An arginine on a loop of the target lies against leucine, phenylalanine and acidic side chains of a 94-residue helical minibinder. The target is the tRNA-binding domain of methionine--tRNA ligase from Thermococcus kodakarensis.

Target sequence: EFAKLDLRVGKIIEVNDHPNADRLYVVKVDLGDEVRQLVAGLKKYYKPEELLGHYVVIIANLEPKKLRGVESQGMLLAADDGERVALLMPDKEVKLGARIR

Starting binder: MTMKEKLLKIGRENVEQFRAELMAVVKDRRDRRLVHRELDALMAEYAGKVDAIARASDGENEAVDEKYERVLDEFFDKQNAIEDKYRRRARARQ

Structure prediction before any mutation:
């Protein structure tokens, strides 16, 4: 089950408000060999300046889908304990596009 | 601009963008007519719900915001369903 997910390290290089949803960001994530657009419900938990440059882990092999009319090409992984939401990232710097195993 | 006006603008702009996207891939003449009909009906339903919330509300607050959010979610969910339906039909006709 885990081996079927393509999990990659990326870096957020652009953060914009979602045009149709107050609680969502539209972000660009650099995977080294490509840039992905993702829609993420992080606005309650992160300011844009905290996200810009932030390393992340994404699921890279999901079918694209539109969220409130904006295409999302994957999913950011975050831990949610009911009170806080925190992005997952490697604890040491690794090359963009690195696979999670 | 009032919340009603903002939401109606969001609906109109998104439906027109979406209509254009579908017309680029849906070539069957009957399906093209059905797309127009379904999108027009979707927009009319959405506009009616937004208007009803605006008329029933005594200003803006968190409860009113949640009602608008549910209407927006419904609108985009239905639009996605229409997209899936007609993209599948277009592929099947190839």
């Amino acid at each position: 089950e885990f081996a079927k997910l393509d999990l990659r390290v990326g870096k957020i290089i652009e953060v914009n408000d979602h045009p149709n949803a107050d609680r969502l960001y539209v972000v660009k994530v650099d995977l080294g060999d490509e840039v992905r657009q993702l829609v993420a419900g992080l606005k309650k938990y992160y300011k844009p300046e905290e996200l810009l440059g932030h390393y992340v882990v994404i699921i890279a092999n999901l079918e694209p889908k539109k969220l409130r009319g904006v295409e999302s090409q994957g999913m950011l992984l975050a831990a949610d304990d009911g009170e806080r939401v925190a992005l997952l990232m490697p604890d040491k710097e690794v090359k963009l596009g690195a696979r999670i195993r | 601009m009032t919340m009603k006006e903002k939401l109606l603008k969001i609906g109109r702009e998104n439906v027109e963008q979406f209509r254009a996207e579908l017309m680029a891939v849906v070539k069957d003449r009957r399906d093209r007519r059905l797309v127009h009909r379904e999108l027009d009906a979707l927009m009319a339903e959405y506009a009616g719900k937004v208007d009803a919330i605006a008329r029933a509300s005594d200003g803006e607050n968190e409860a009113v915001d949640e009602k608008y959010e549910r209407v927006l979610d419904e609108f985009f969910d239905k639009q996605n369903a229409i997209e899936d339906k007609y993209r599948r039909r277009a592929r099947a006709r190839q």

That arginine is the target's Arg68. It shares the site with Pro19, Asn20, Asp22, Arg23 and Gly69, also in loops, and with Lys66 on a strand. Each round makes one mutation in the template, the best design so far, and compares the two. All structures and outcomes here are computed predictions, and none is a laboratory measurement.

Round 1 makes F76T in the binder's third helix, where Phe76 rests against the target's Asn20, Arg68 and Gly69. The mutation is predicted to be very harmful, and the template stays. The variant has no reliable placement on the target, probably because a small, polar threonine cannot span the loops that the ring covers.

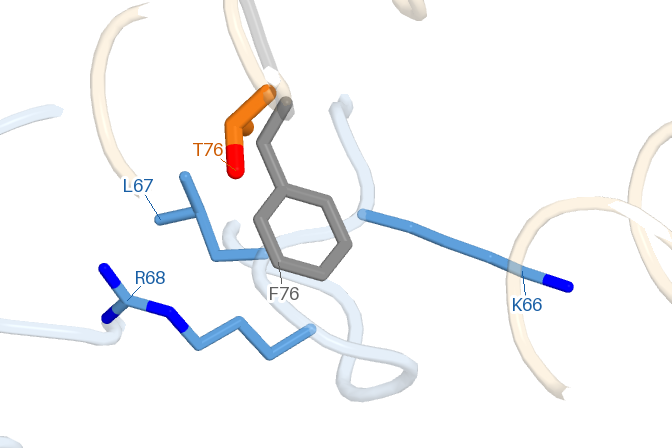
F76T, with the old binder laid onto the new pose, showing the old side chain in gray, the new one in orange and target Lys66, Leu67 and Arg68 in blue. Only one of the repeated predictions is pictured each time, with dashes for its possible hydrogen bonds; some don't hold up in repeat predictions, and the text doesn't count them.

Round 2 replaces the same ring with valine, F76V. This too is expected to hurt badly, so Phe76 remains. Again no trustworthy pose emerges. Valine is a nonpolar match for threonine's shape, which suggests that hydrophobicity is not enough without the ring's size.

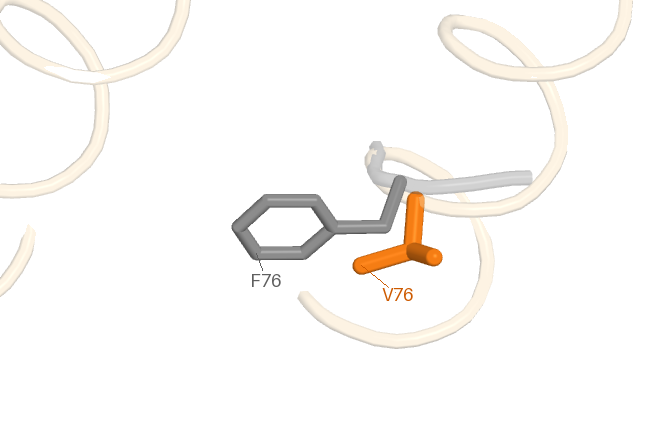
F76V, with the old binder laid onto the new pose and no target residue near enough to draw.

Round 3 tries D65Y, earlier in the third helix, where the binder's Asp65 has no lasting contact with the target. The change is predicted to be helpful and enters the template. Tyr65 lies against the target's Arg23. Aromatic rings pair well with arginine's flat, charged end, and this added contact likely explains the gain.

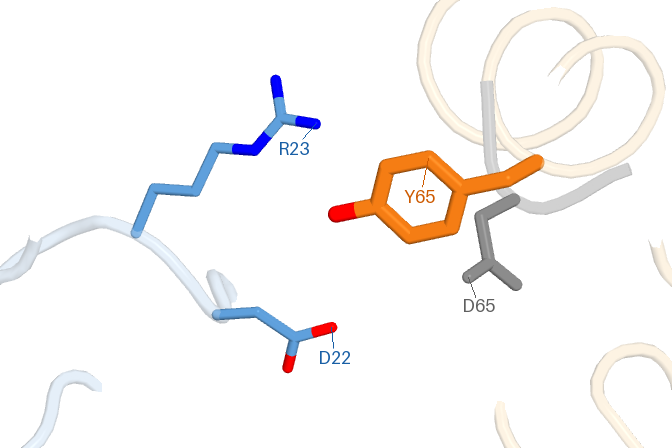
D65Y beside target Asp22 and Arg23.

Round 4 moves to the first helix with K6F. In the current template, the binder's Lys6 forms a salt bridge with the target's Asp22. Phenylalanine is expected to hurt severely and is dropped. The binder no longer settles into a credible pose, perhaps because a nonpolar ring offers the aspartate no countercharge.

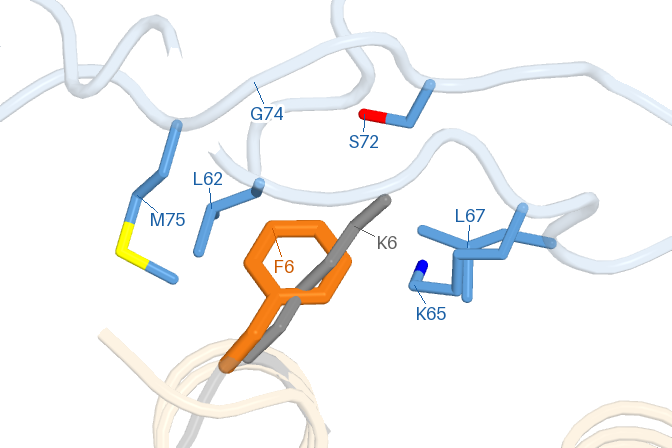
K6F, with the old binder laid onto the new pose, near target Leu62, Lys65, Leu67 and Met75.

Round 5 enlarges the ring that touches the target's Arg23, with Y65W. The result is predicted to be harmful, and tyrosine stays. Trp65 still meets Arg23, but the neighboring binder residue Glu66 loses its salt bridge to that arginine. The bulkier ring may keep Arg23 from engaging both partners.

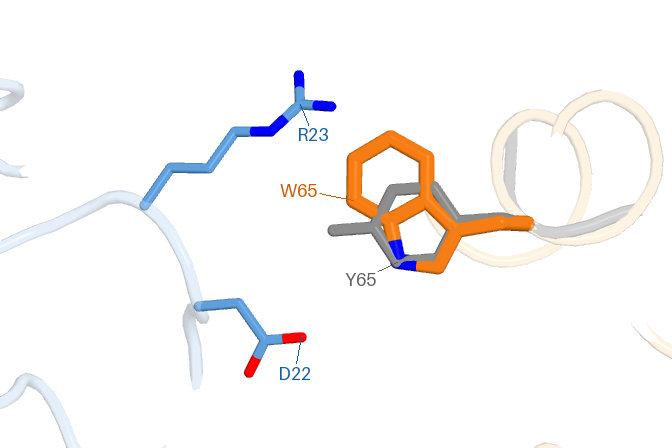
Y65W beside target Asp22 and Arg23.

Round 6 reverses a charge with E69R, where the binder's Glu69 pairs with the target's Arg68. It is predicted to be strongly harmful and is set aside. No dependable pose remains, plausibly because attraction to Arg68 has turned into repulsion.

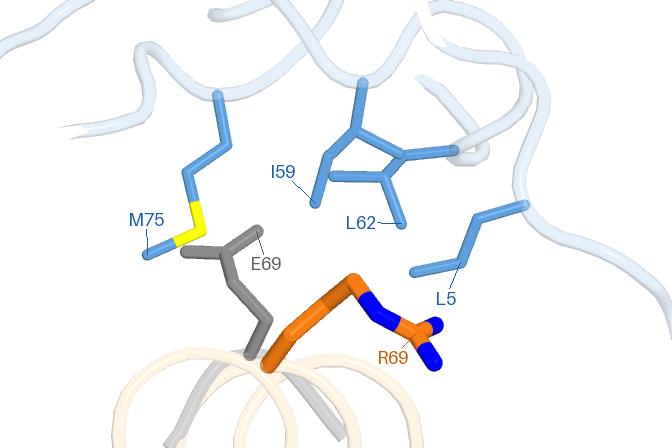
E69R, with the old binder laid onto the new pose, near target Leu5, Ile59, Leu62 and Met75.

Round 7 applies E66Q to the binder glutamate that bridges to the target's Arg23. The swap is predicted to be harmless but brings no gain, so the template keeps Glu66. Gln66 only grazes Arg23. This salt bridge seems dispensable, so its loss alone probably does not explain the tryptophan result in round 5.

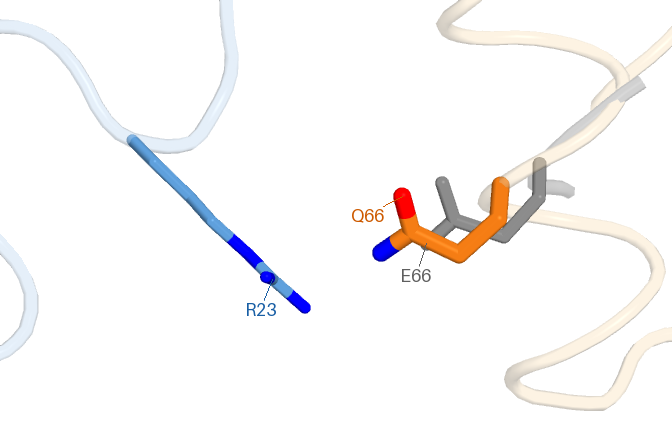
E66Q beside target Arg23.

Round 8 makes the same substitution in the first helix, E21Q, where Glu21 forms a salt bridge with the target's Lys66. Here it is expected to hurt, and the glutamate is retained. Gln21 hardly reaches Lys66. Elsewhere, binder Tyr65 gains contact with target Asp22, and binder Glu69 gains a backbone hydrogen bond with target Arg68, but these apparently cannot replace the charge pair.

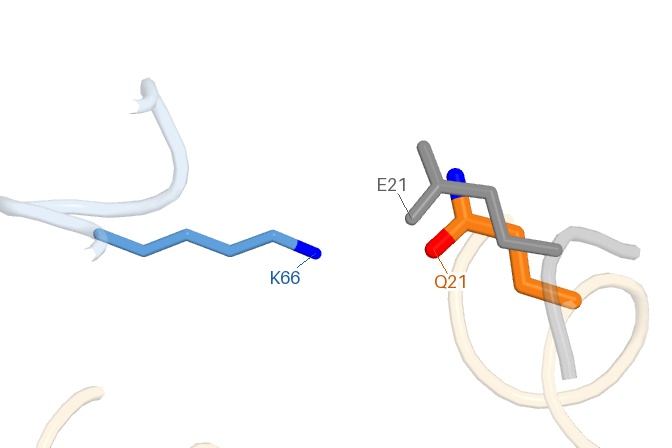
E21Q beside target Lys66.

Round 9 repeats F76T, now in the template carrying Tyr65, where Phe76 still covers the target's Asn20, Arg68 and Gly69. Once more it is predicted to be very harmful and is discarded. The binder cannot be placed with confidence, suggesting that the contact at Arg23 does not make up for losing this ring.

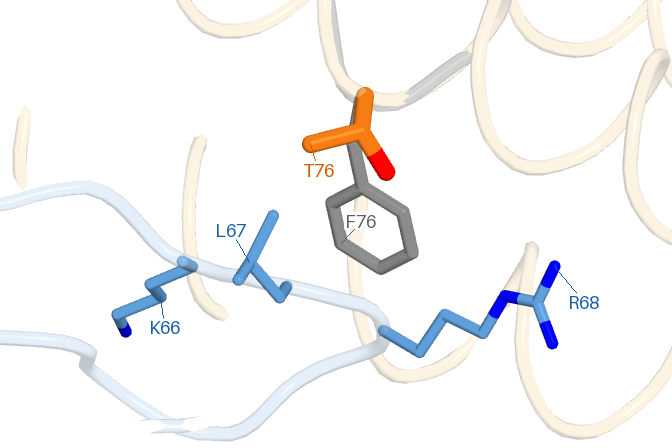
F76T, with the old binder laid onto the new pose, near target Lys66, Leu67 and Arg68.

Round 10 lengthens an amide in the first helix with N14Q. The binder's Asn14 hydrogen bonds to the target's Asn20. The mutation is expected to hurt, leaving the template unchanged. Gln14 touches Asn20 without that bond, although new hydrogen bonds link binder Tyr65 to target Arg23 and, through the backbone, binder Glu69 to target Arg68. The extra methylene likely moves the amide out of position.

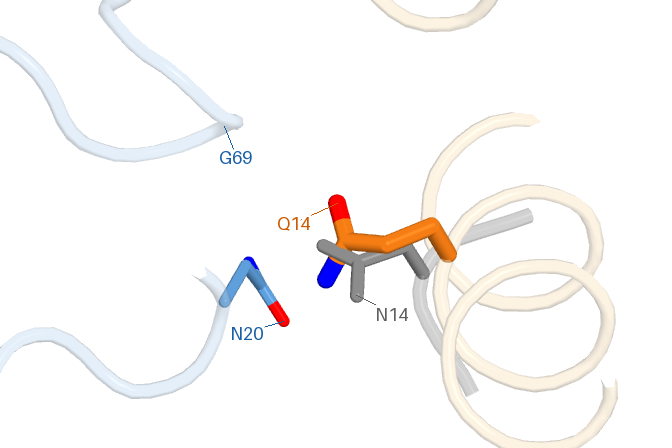
N14Q beside target Asn20 and Gly69.

Round 11 tests Q17K, one turn along the same helix, where Gln17 has no consistent target partner. Lysine is expected to help and is carried forward. Lys17 merely brushes the target's Gly69, so the contacts do not explain the improvement.

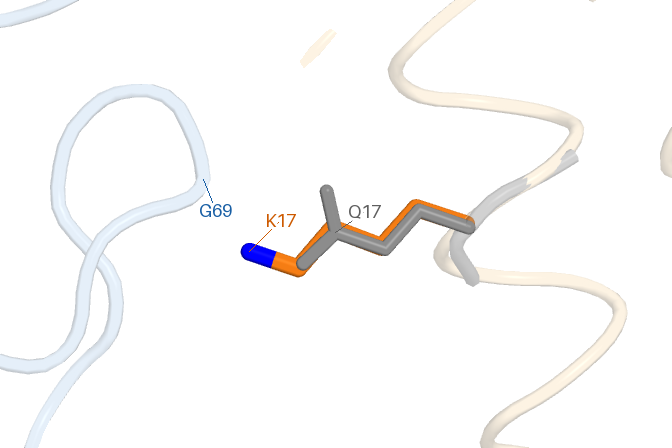
Q17K beside target Gly69.

Round 12 introduces D73Y in the third helix, replacing an aspartate that is salt-bridged to the target's Arg68. This is predicted to be highly harmful, and Asp73 stays. The variant finds no convincing pose. Lost charge, added bulk or both could be responsible: a ring that suits one arginine need not suit another already paired with acids.

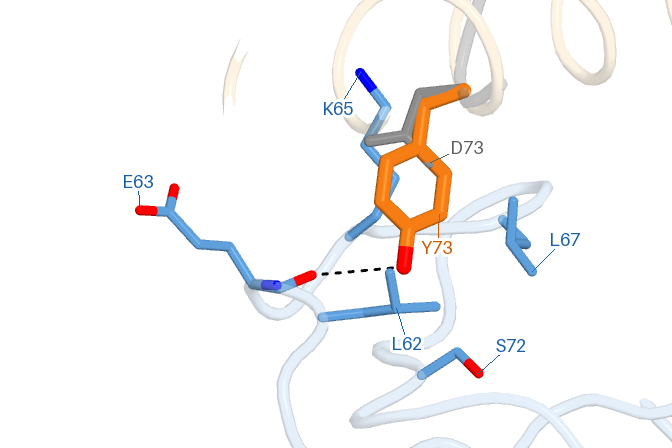
D73Y, with the old binder laid onto the new pose, near target Leu62, Glu63, Lys65, Leu67 and Ser72.

Round 13 makes F18E in the first helix, where Phe18 only skims the target's Lys66. The mutation is predicted to be helpful and joins the template. Glu18 forms a salt bridge with Lys66, alongside the binder's Glu21 and Glu83. The gain probably comes from trading a little-used ring for a complementary charge.

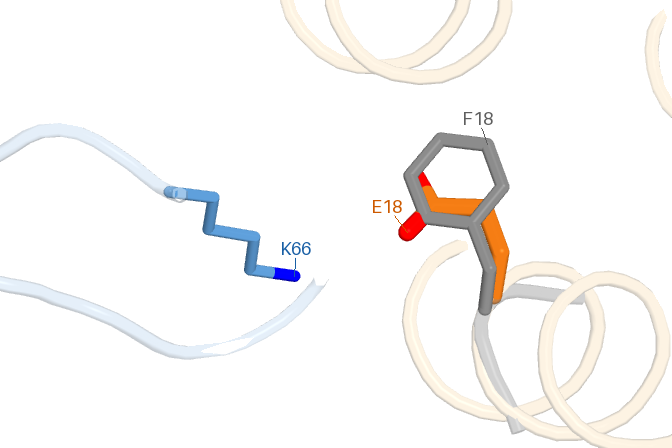
F18E beside target Lys66.

Round 14 removes a hydroxyl with Y46F in the second helix, where Tyr46 makes no persistent target contact. The change is predicted to be harmless, and with no advantage it is not kept. Phe46 likewise stays out of the interface, which may explain the indifference. Binder Glu83 gains packing against target Lys66, without evident benefit.

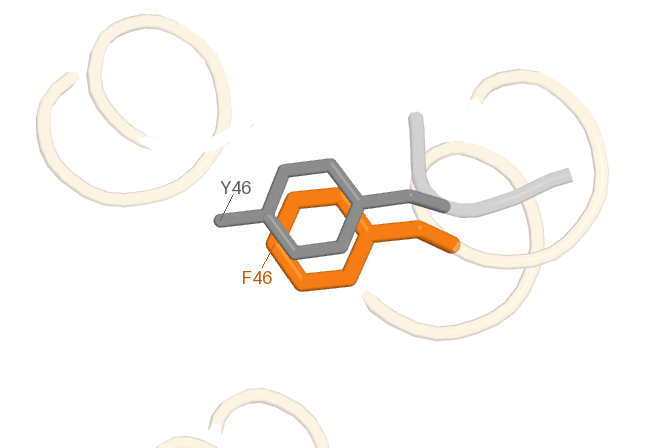
Y46F, with no target residue near enough to draw.

The best design of the series carries Q17K/F18E/D65Y. It is predicted to be far better than the start, though confidence in its modelled interface is only moderate.

Final binder: MTMKEKLLKIGRENVEKERAELMAVVKDRRDRRLVHRELDALMAEYAGKVDAIARASDGENEAVYEKYERVLDEFFDKQNAIEDKYRRRARARQ

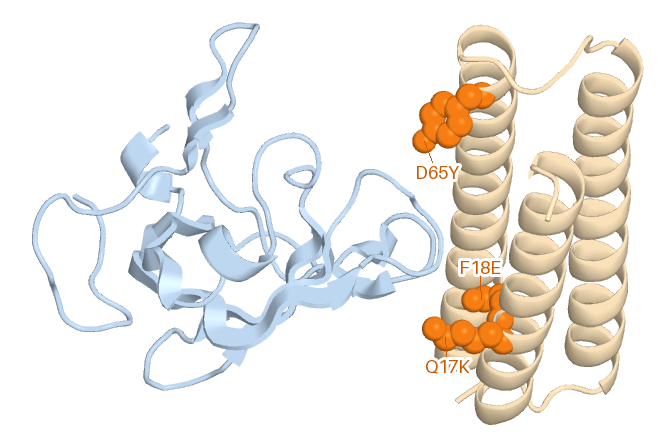
The final complex, with the target in pale blue, the binder in pale orange and the side chains of Q17K/F18E/D65Y as orange spheres.

The predictions favor a binder that meets this target's basic residues with acids and well-placed rings. At the center, binder Phe76 covers the target's Asn20, Arg68 and Gly69, while binder Glu69, Asp73 and the nonpolar Leu72 flank Arg68. The target's Lys66 is best served by acids at binder positions 18, 21 and 83, with binder Asn80 bonding to its backbone. The target's Asn20 suits the short amide of binder Asn14, with Ile10 alongside. The target's Arg23 favors tyrosine at binder position 65, while the charge at binder position 66 appears optional. Lysine is preferred to glutamine at position 17, for unclear reasons.

The predictions argue against shrinking the binder's Phe76, reversing the charge of Glu69, neutralizing Glu21, or replacing Lys6 or Asp73 with an aromatic residue. They also disfavor enlarging Asn14 to glutamine or Tyr65 to tryptophan, where similar chemistry does not seem to compensate for a different size.